Target, an acetyltransferase family protein from Paraclostridium (possibly one domain of it): MLITDRLAIRNLTIDDLDILYEYRNNKECSKYQRWEDTSKIYIEYLIDKEKYKIFGVDTGNFAIVNKTSNVIVGDIFFSIKDKTITLGYTIAPKYQRKGYAFEILSEVLLYIDKSFQDYETVALVDPLNEPSIKLLEKLEFVREEYIEKLKSFLYVKV
Starting binder, a 93-residue helical minibinder: MSEAELREIRRELRQAFKEYKRVSKPSSRSRSLALRGLSVEGGSVRGLEAQLEAARFFVRELSQRSGPADREVRRRFRQAIDRLEELIEEAEQ

Predicted complex (target, then binder):
């Protein structure tokens, strides 16, 4: 289990459903995400599909939670394929601007450095998503290319 | 030179710097050099020269260390230097 000063990563659970549904259907939160289905039925299916995955082993979606209350504040996507780790993240709107994304992603990057020798770590970001670009640059990612099919910049961790 | 060659050398430098971080604690100057060298997009001579400056800095830093892991990382940067020098010469023709 990955833990920071204020946060932890754990599996999604059915208790997360209402909060996850709420922020995935928030216009500002979904603006730059590629979520095709944000119905409650699909999110319940997603939770069931992801609940037994192992962080750092399986490709999947995981909860970012307040470590004291265990309340979900966002989620992280962690994909492992072809010596490449792809990260995605969302912080729910009411928890934004508290440094949570920087805090949790800093710890994930330290974990990757220790556990995944010779891997590249990447993130895909919409060119208009300035807050995410600034966060990635602060985390020492650099812009590697633009992927036309995905309408996204590829950022790579240095 | 091709975009594929430019992506390959950037990848090699990123991996060498990752190995450097495992054998040492990078100073803020060394982090800045790596980020500056790897942030320049495209295949300009200017971008290759920034990468060469960074790689040479890391070879010098590692030359003051004697462990087998230090020597291996130094070798990786040296190989990158040789490749970068060839690419710069090619680009200036």
């Amino acid at each position: 289990m990955l833990i920071t000063d204020r946060l932890a990563i754990r599996n999604l659970t059915i208790d997360d459903l209402d909060i996850l549904y709420e922020y995935r259907n928030n216009k500002e939160c979904s603006k730059y995400q590629r979520w095709e289905d944000t119905s409650k039925i699909y999110i319940e299916y997603l939770i069931d599909k992801e609940k037994y995955k192992i962080f750092g082993v399986d490709t999947g979606n995981f909860a970012i939670v307040n470590k004291t209350s265990n309340v979900i504040v966002g989620d992280i996507f962690f994909s492992i394929k072809d010596k490449t780790i792809t990260l995605g993240y969302t912080i729910a709107p009411k928890y934004q601007r508290k440094g949570y994304a920087f805090e949790i992603l800093s710890e994930v990057l330290l974990y990757i450095d220790k556990s995944f020798q010779d891997y590249e770590t990447v993130a895909l970001v919409d060119p208009l998503n300035e807050p995410s670009i600034k966060l990635l640059e602060k985390l020492e990612f650099v812009r590697e290319e633009y992927i036309e099919k995905l309408k996204s910049f590829l950022y790579v961790k240095v | 030179m091709s975009e594929a060659e430019l992506r390959e050398i950037r990848r090699e430098l990123r991996q060498a710097f990752k190995e450097y971080k495992r054998v040492s604690k990078p100073s803020s100057r060394s982090r800045s050099l790596a980020l500056r060298g790897l942030s320049v997009e495209g295949g300009s001579v200017r971008g290759l020269e920034a990468q060469l400056e960074a790689a040479r800095f890391f070879v010098r830093e590692l030359s003051q260390r004697s462990g087998p892991a230090d020597r291996e990382v130094r070798r990786r940067f040296r190989q990158a230097i040789d490749r970068l020098e060839e690419l710069i010469e090619e680009a200036e023709q």

The site lay near the end of the target chain. Strands supplied Glu120, Val142, Arg143, Glu144, Glu145, Val156 and Lys157, a short helical stretch gave Asp113 and Lys114, and loops added Phe116, Gln117, Asp118, Tyr119, Glu140 and Val158. It was a largely acidic surface with a small valine patch, interrupted by a few basic residues. The binder met it mostly with its first helix, where Arg10 and Arg14 paired with target glutamates and Phe17 lay on Val158. Its second helix added Arg31, Leu35 and Leu38. The structures and binding effects described here are all computed predictions; none was measured.

The first round combined R14I and R31K. In the starting design, the baseline here, binder Arg14 formed salt bridges with the target's Glu120 and Glu144 and packed on Val156, while Arg31 paired with Glu140. Computed binding went down sharply, and the baseline stayed as it was. Ile14 now rested on Val158, and Lys31 kept its salt bridge. Binder Arg7 picked up a salt bridge with Glu144, but that probably did not make up for the charge lost at position 14.

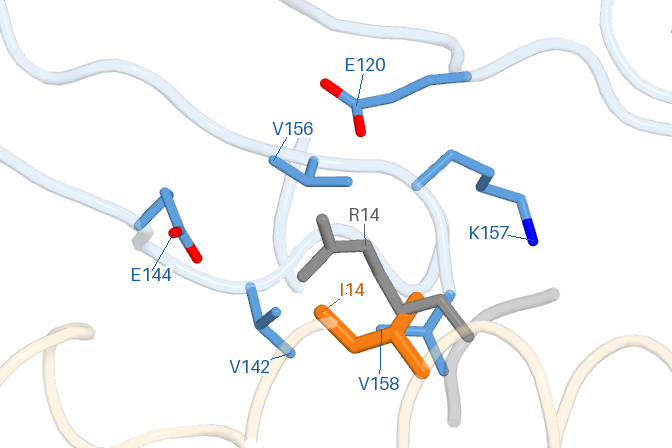
Close-up of R14I, with the old side chain gray, the new one orange and the target's residues, including Glu120, Glu144, Val156 and Val158, blue. Throughout, dashed lines are the polar contacts of just the one model drawn; the text counts only contacts that most of the models share.

Next came K21E with S39P. Binder Lys21 hydrogen-bonded to the backbone of Val158, despite sitting near the like-charged Lys157, and Ser39 only just reached Val142. The double mutant was a far poorer predicted binder and was dropped. The model no longer placed it reliably, so no new contacts can be read. A negative charge at position 21 may have suited Lys157, but it probably sat badly with the acidic surface as a whole.

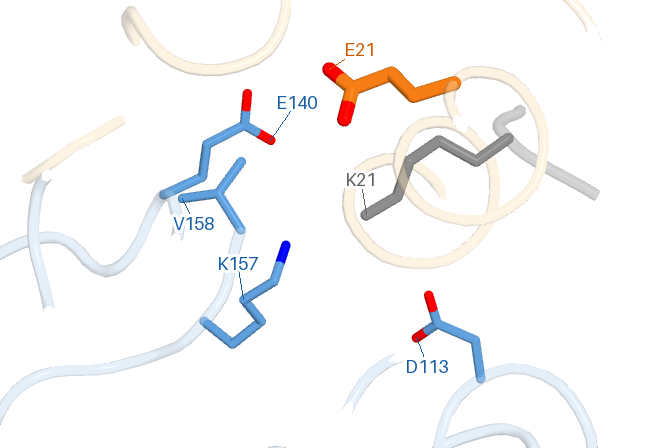
Close-up of K21E laid onto the earlier design's pose, with the target's Asp113, Glu140, Lys157 and Val158.

Position 21 was mutated again in the following round, as K21D, together with R22A. Lys21 had the contacts just described, and its neighbor Arg22 packed on the target's Gln117. Predicted affinity was much lower, and neither mutation was kept. Again the placement was unreliable. The pair replaced two positive charges with one negative and one neutral side chain, a likely handicap against so many acidic residues, though the two effects cannot be separated.

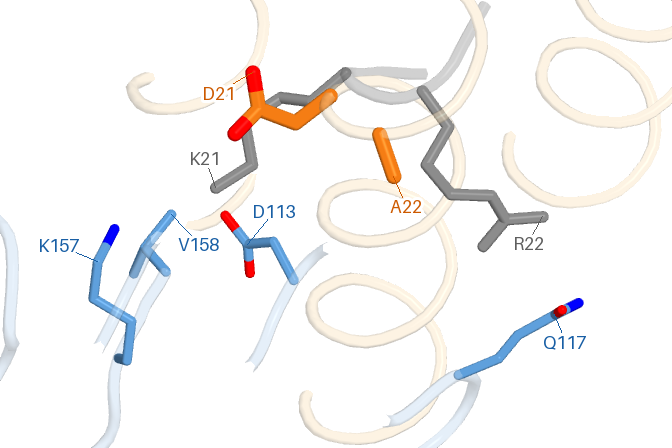
Close-up of K21D and R22A laid onto the earlier design's pose, with the target's Asp113, Gln117, Lys157 and Val158.

F17V and K18V were then tried together. Binder Phe17 packed on Val158, and Lys18 hydrogen-bonded to the backbone of Tyr119. The variant was expected to be a weaker binder, and the baseline held. Both new valines lay against Val158, the binder shifted on the surface, and Lys21 gained a salt bridge with Glu140. The likely cost was that valine has a smaller side chain than phenylalanine and, unlike lysine, none that can hydrogen-bond.

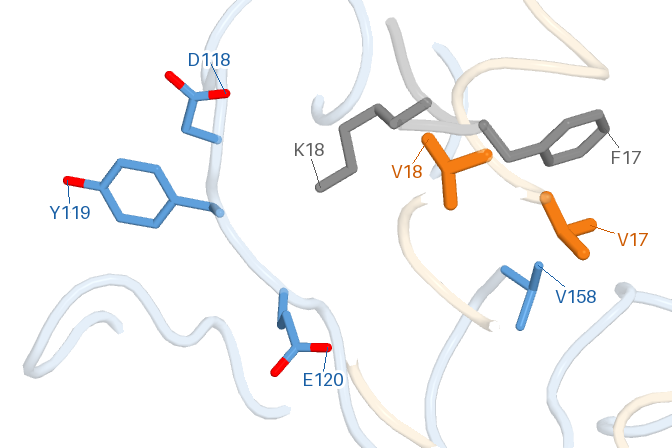
Close-up of F17V and K18V, with the target's Asp118, Tyr119, Glu120 and Val158.

The next round paired L35Y with E41W. Binder Leu35 packed on Glu140 and Val158, and Glu41 lay against Arg143. Computed binding went down, so both were discarded. Tyr35 moved over to Val142, while Trp41 covered Arg143 and Glu145. The larger, more polar tyrosine seems to have given up the leucine's place on Val158, and the broader tryptophan contact did not compensate.

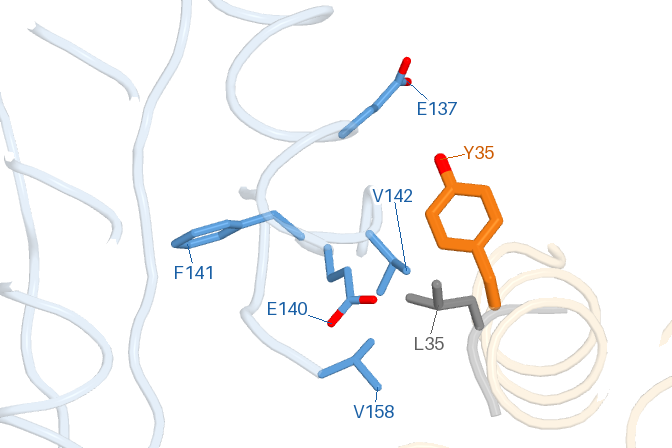
Close-up of L35Y, with the target's Glu137, Glu140, Phe141, Val142 and Val158.

R14I returned, this time with L38V. At stake were Arg14's salt bridges with Glu120 and Glu144 and the packing of binder Leu38 on Val158. This too was a poorer predicted binder, and the baseline did not change. Ile14 again settled on Val158, Val38 turned to Val142, and binder Arg11 formed a new salt bridge with Glu144. As before, a neutral side chain at position 14 probably left the glutamates less well answered.

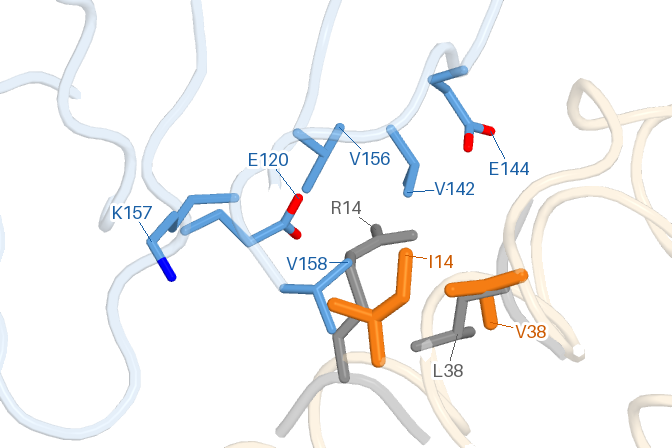
Close-up of R14I and L38V, with the target's Glu120, Val142, Glu144, Val156 and Val158.

Q15M and A34D followed. Binder Gln15 hydrogen-bonded to Glu120, and Ala34 came just within reach of Val158. Predicted affinity decreased greatly, and the design went no further. No dependable placement emerged. Aspartate brings a charge close to a hydrophobic valine on an already acidic surface, which may have hurt, but this pair alone cannot show which mutation mattered more.

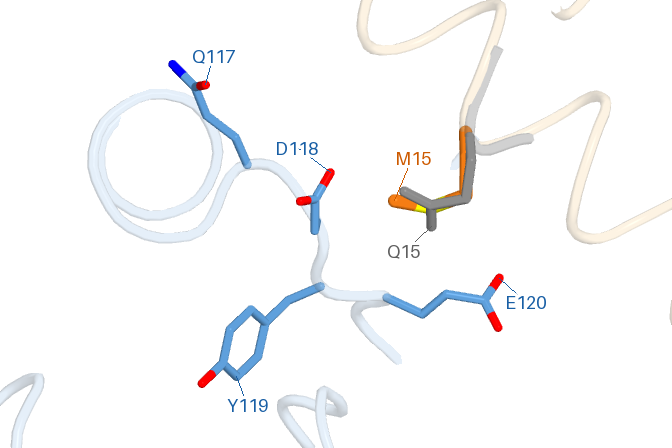
Close-up of Q15M, with the target's Gln117, Asp118, Tyr119 and Glu120.

In the next round R14M was joined by L38K. Arg14 still held Glu120 and Glu144, and Leu38 still packed on Val158. The result was expected to be a much weaker binder, leaving the baseline in place. The model gave no trustworthy arrangement. The pair removed a positive charge facing glutamates and put one beside a valine, a plausible double mismatch.

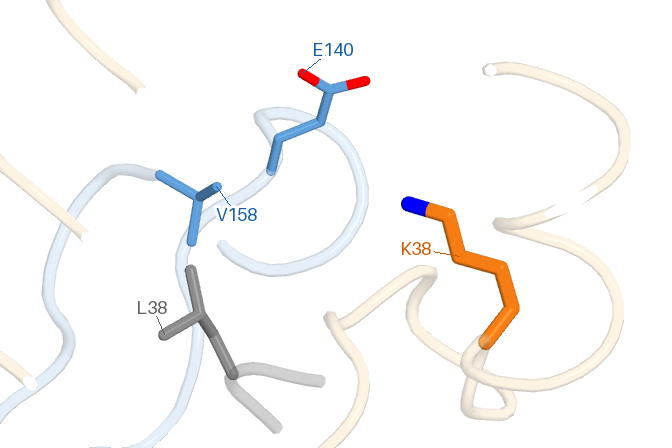
Close-up of L38K laid onto the earlier design's pose, with the target's Glu140 and Val158.

R11Q and R14Y were tested together. Binder Arg11 merely approached Glu120, whereas Arg14 made the two salt bridges and the Val156 contact. Computed binding fell steeply, and both arginines were retained. The placement was again too uncertain to interpret. Tyrosine offers an aromatic ring but no positive charge, and with Arg11 neutralized as well, the helix had less to offer the acidic strands.

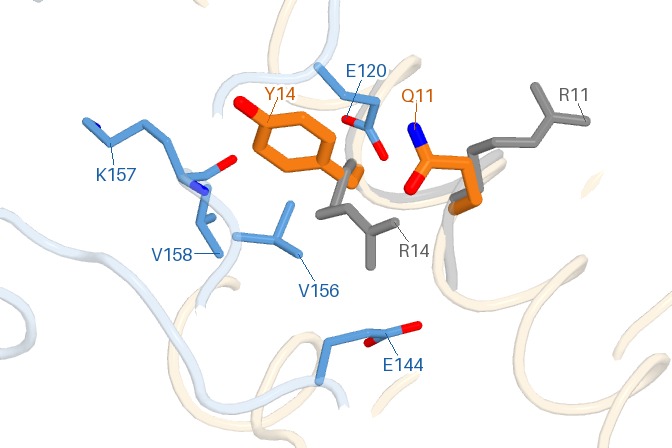
Close-up of R11Q and R14Y laid onto the earlier design's pose, with the target's Glu120, Glu144, Val156, Lys157 and Val158.

S39T and S44I came next, both at the edge of the interface or beyond it. Ser39 sat at the margin of Val142, and Ser44, in the third helix, had no lasting contact with the target. The double mutant was a better predicted binder, and both mutations were carried forward into a new baseline. Thr39 stayed at the margin of Val142 and Ile44 still touched nothing on the target, so the contacts do not explain the gain.

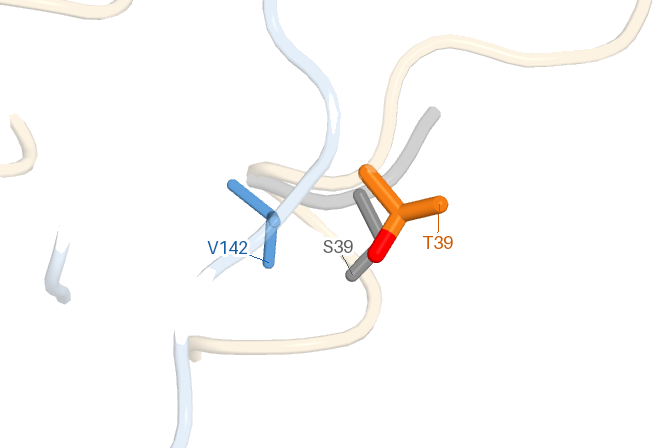
Close-up of S39T, with the target's Val142.

On that baseline, K18H was combined with G47N. Lys18 hydrogen-bonded to the backbone of Tyr119, and Gly47 was away from the target. Predicted affinity increased, and the pair was kept, giving another new baseline. His18 hydrogen-bonded to the backbone of Lys157 instead, while binder Gln15 now packed on Asp118 and hydrogen-bonded to the backbone of Tyr119. These extra polar contacts may account for the gain, although Asn47, still clear of the target, could have contributed indirectly.

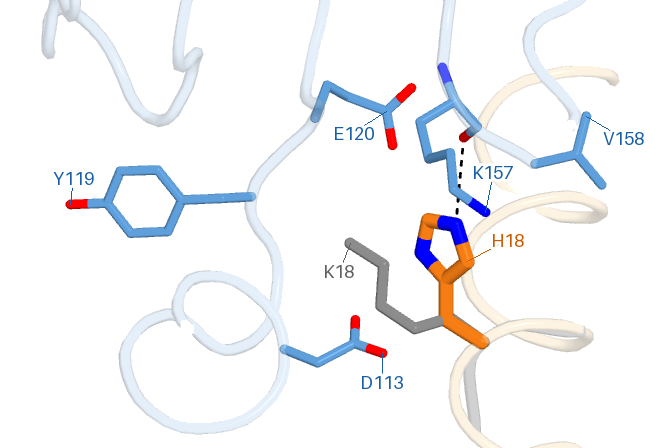
Close-up of K18H, with the target's Asp113, Tyr119, Glu120, Lys157 and Val158.

R14W and R22Y then replaced two arginines with aromatic residues. Arg14 had its usual salt bridges, and Arg22 now hydrogen-bonded to the backbone of Asp113 as well as packing on Gln117. The variant was a far poorer predicted binder and was set aside. Its position on the target could not be modelled with confidence. The loss of two positive charges from an acidic site is the simplest explanation, though not a proven one.

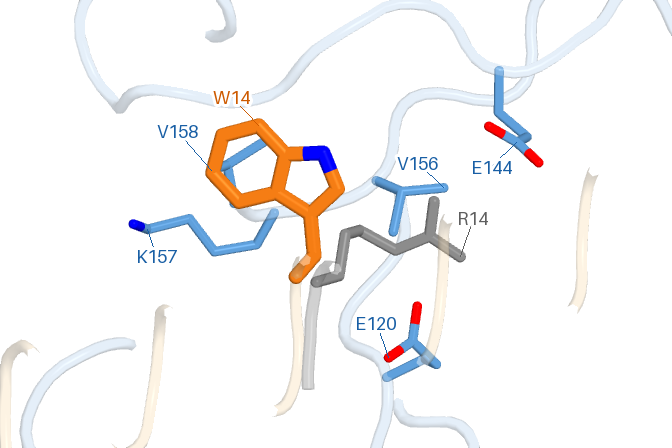
Close-up of R14W laid onto the earlier design's pose, with the target's Glu120, Glu144, Val156, Lys157 and Val158.

The following round changed R10Y and Q15A. Binder Arg10 formed a salt bridge with Glu144, and Gln15 touched Asp118, Glu120 and the Tyr119 backbone. Predicted affinity was much lower, so the baseline remained. No reliable contacts could be read for either new residue. Tyr10 cannot form a salt bridge and Ala15 has no polar side chain, so both probably gave up useful interactions.

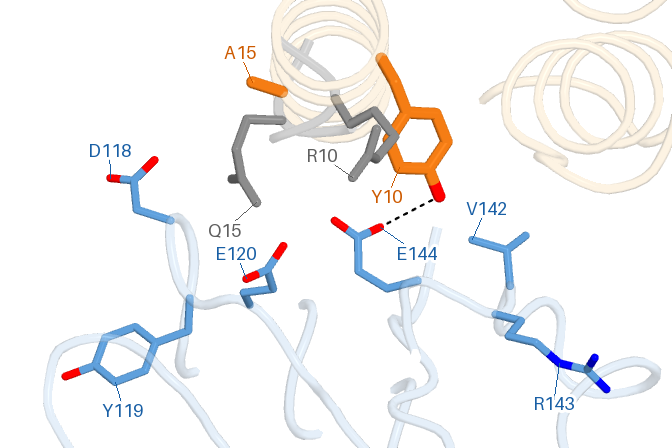
Close-up of R10Y and Q15A, with the target's Asp118, Tyr119, Glu120, Arg143 and Glu144.

Q15M was tried once more, now beside S32R. Gln15 had the polar contacts just listed, and Ser32 had no steady partner on the target. Computed binding was essentially unchanged, and the baseline was not replaced. Met15 packed on Asp118 and Glu120, while Arg32 found no lasting contact. Packing by methionine may have offset the lost hydrogen bonds. The result also hints that A34D did much of the damage in the earlier Q15M pair, though the baseline had changed since then.

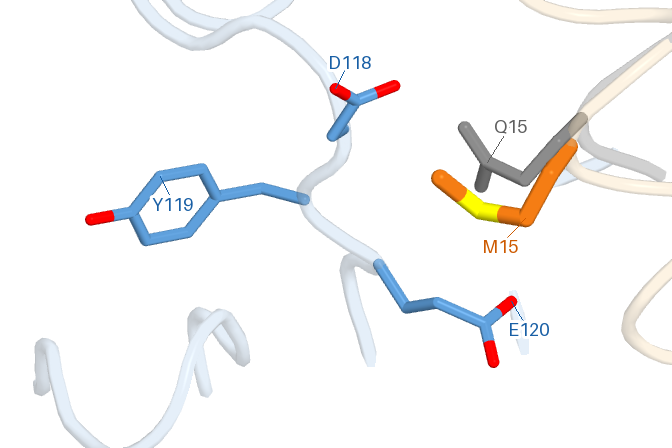
Close-up of Q15M, with the target's Asp118, Tyr119 and Glu120.

R10K and Q15E came as a pair. Arg10 held Glu144, and Gln15 bridged Asp118, Tyr119 and Glu120. The double mutant was expected to be a much weaker binder, and neither change was kept. The model could not settle on a placement. Lys10 preserved the positive charge, so suspicion falls more naturally on Glu15, which would face Asp118 and Glu120 with a like charge.

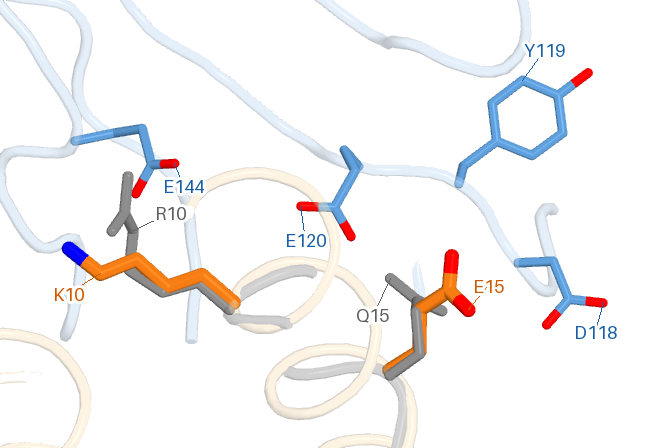
Close-up of R10K and Q15E laid onto the earlier design's pose, with the target's Asp118, Tyr119, Glu120 and Glu144.

R7M and R76H altered two peripheral arginines. Arg7 hovered near Glu144 and Glu145, and Arg76, in the fourth helix, near Asp118. Computed binding went down, and the baseline stood. Met7 remained near the two glutamates without a charge to offer, and His76 lost touch with the target. Arg22 gained a salt bridge with Asp118, but Gln15 lost all its contacts. Weaker charge attraction at the edges is a reasonable guess at the cause.

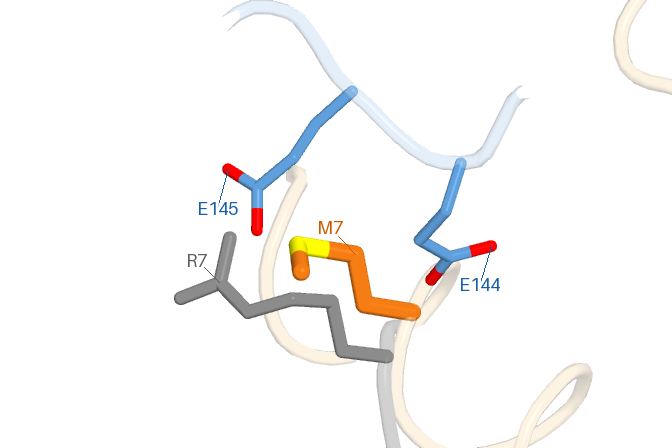
Close-up of R7M, with the target's Glu144 and Glu145.

E3A and G37A were next, at positions with no steady contact with the target. The pair was a better predicted binder, and both mutations entered the baseline. Neither alanine gained a contact, so the interface does not explain the improvement. Alanine generally favors a helix more than glycine does, so G37A may have steadied the second helix, but E3A could equally have been responsible.

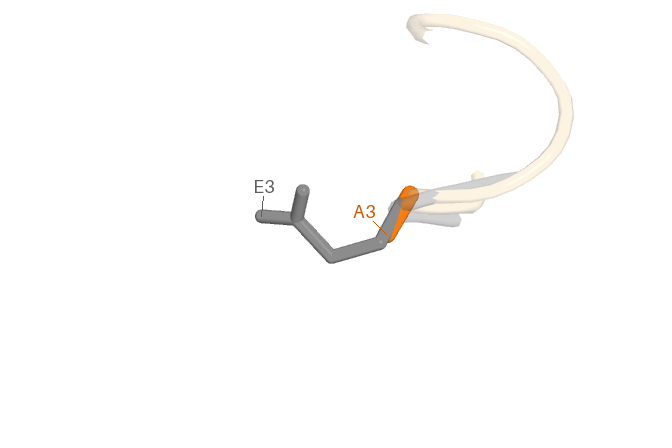
Close-up of E3A, where no target residue is close enough to be drawn.

F17Y was then paired with R22A. Phe17 packed on Val158, and Arg22 hydrogen-bonded to the backbone of Asp113. Predicted affinity was lower, and the baseline was left alone. Tyr17 still packed on Val158, but Ala22 had no steady contact, and Gln15 lost its hydrogen bond to the Tyr119 backbone. The loss of polar contacts is the likelier reason, though the added hydroxyl of Tyr17 cannot be excluded.

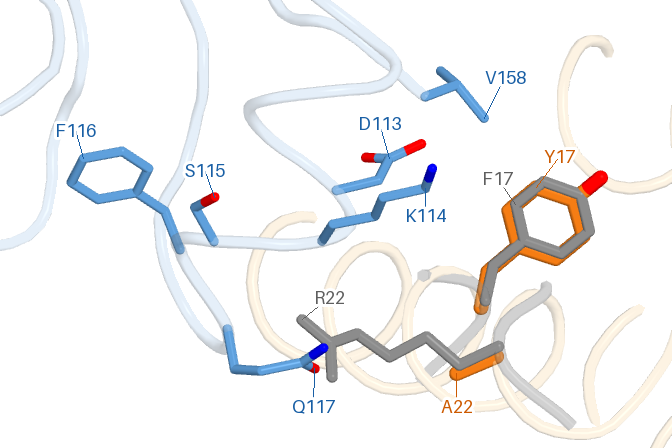
Close-up of F17Y and R22A, with the target's Asp113, Lys114, Phe116, Gln117 and Val158.

The best design was therefore the baseline carrying S39T, S44I, K18H, G47N, E3A and G37A, and it was predicted to bind far more strongly than the start.

Final binder: MSAAELREIRRELRQAFHEYKRVSKPSSRSRSLALRALTVEGGIVRNLEAQLEAARFFVRELSQRSGPADREVRRRFRQAIDRLEELIEEAEQ

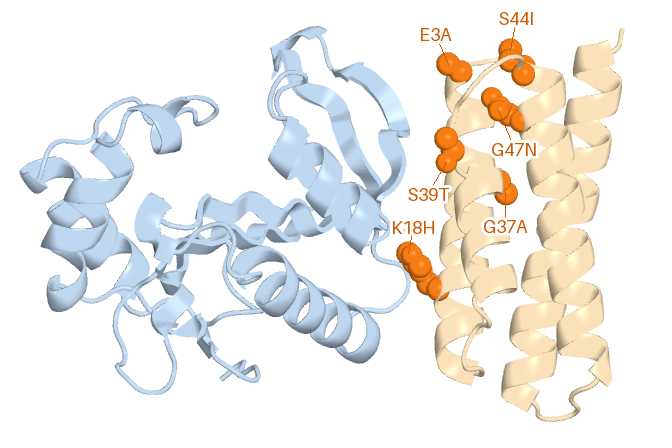
The whole final complex, with the target pale blue, the binder pale orange and the side chains that differ from the start shown as orange spheres.

In the final model, Arg10 and Arg14 paired with Glu144, Arg14 also with Glu120, Arg31 with Glu140 and Arg76 with Asp118. Gln15, His18, Lys21 and Arg22 supplied hydrogen bonds, while Phe17, Leu35 and Leu38 covered Val158.

For this target, the predictions favor a first helix rich in positive charge. Position 14 is the clearest case: isoleucine, methionine, tyrosine and tryptophan all accompanied losses, always with a second mutation, so arginine is the safest choice. Arginine is also favored at 10, and Lys31 kept its salt bridge, though it was tested only beside R14I. Lysine at 21 and arginine at 22 look worth keeping, with acidic residues at 21 best avoided. Position 15 tolerated methionine in one pairing, but glutamate and alanine appeared only in designs that fared badly. Position 18 seems to want a side chain that can hydrogen-bond, with histidine the better-supported choice. Around Val158, phenylalanine at 17 and leucine at 35 and 38 are favored over the replacements tried, and a charge at 34 or 38 looks risky. Finally, the gains away from the interface suggest that noncontact positions deserve attention too, even where the contacts cannot say why.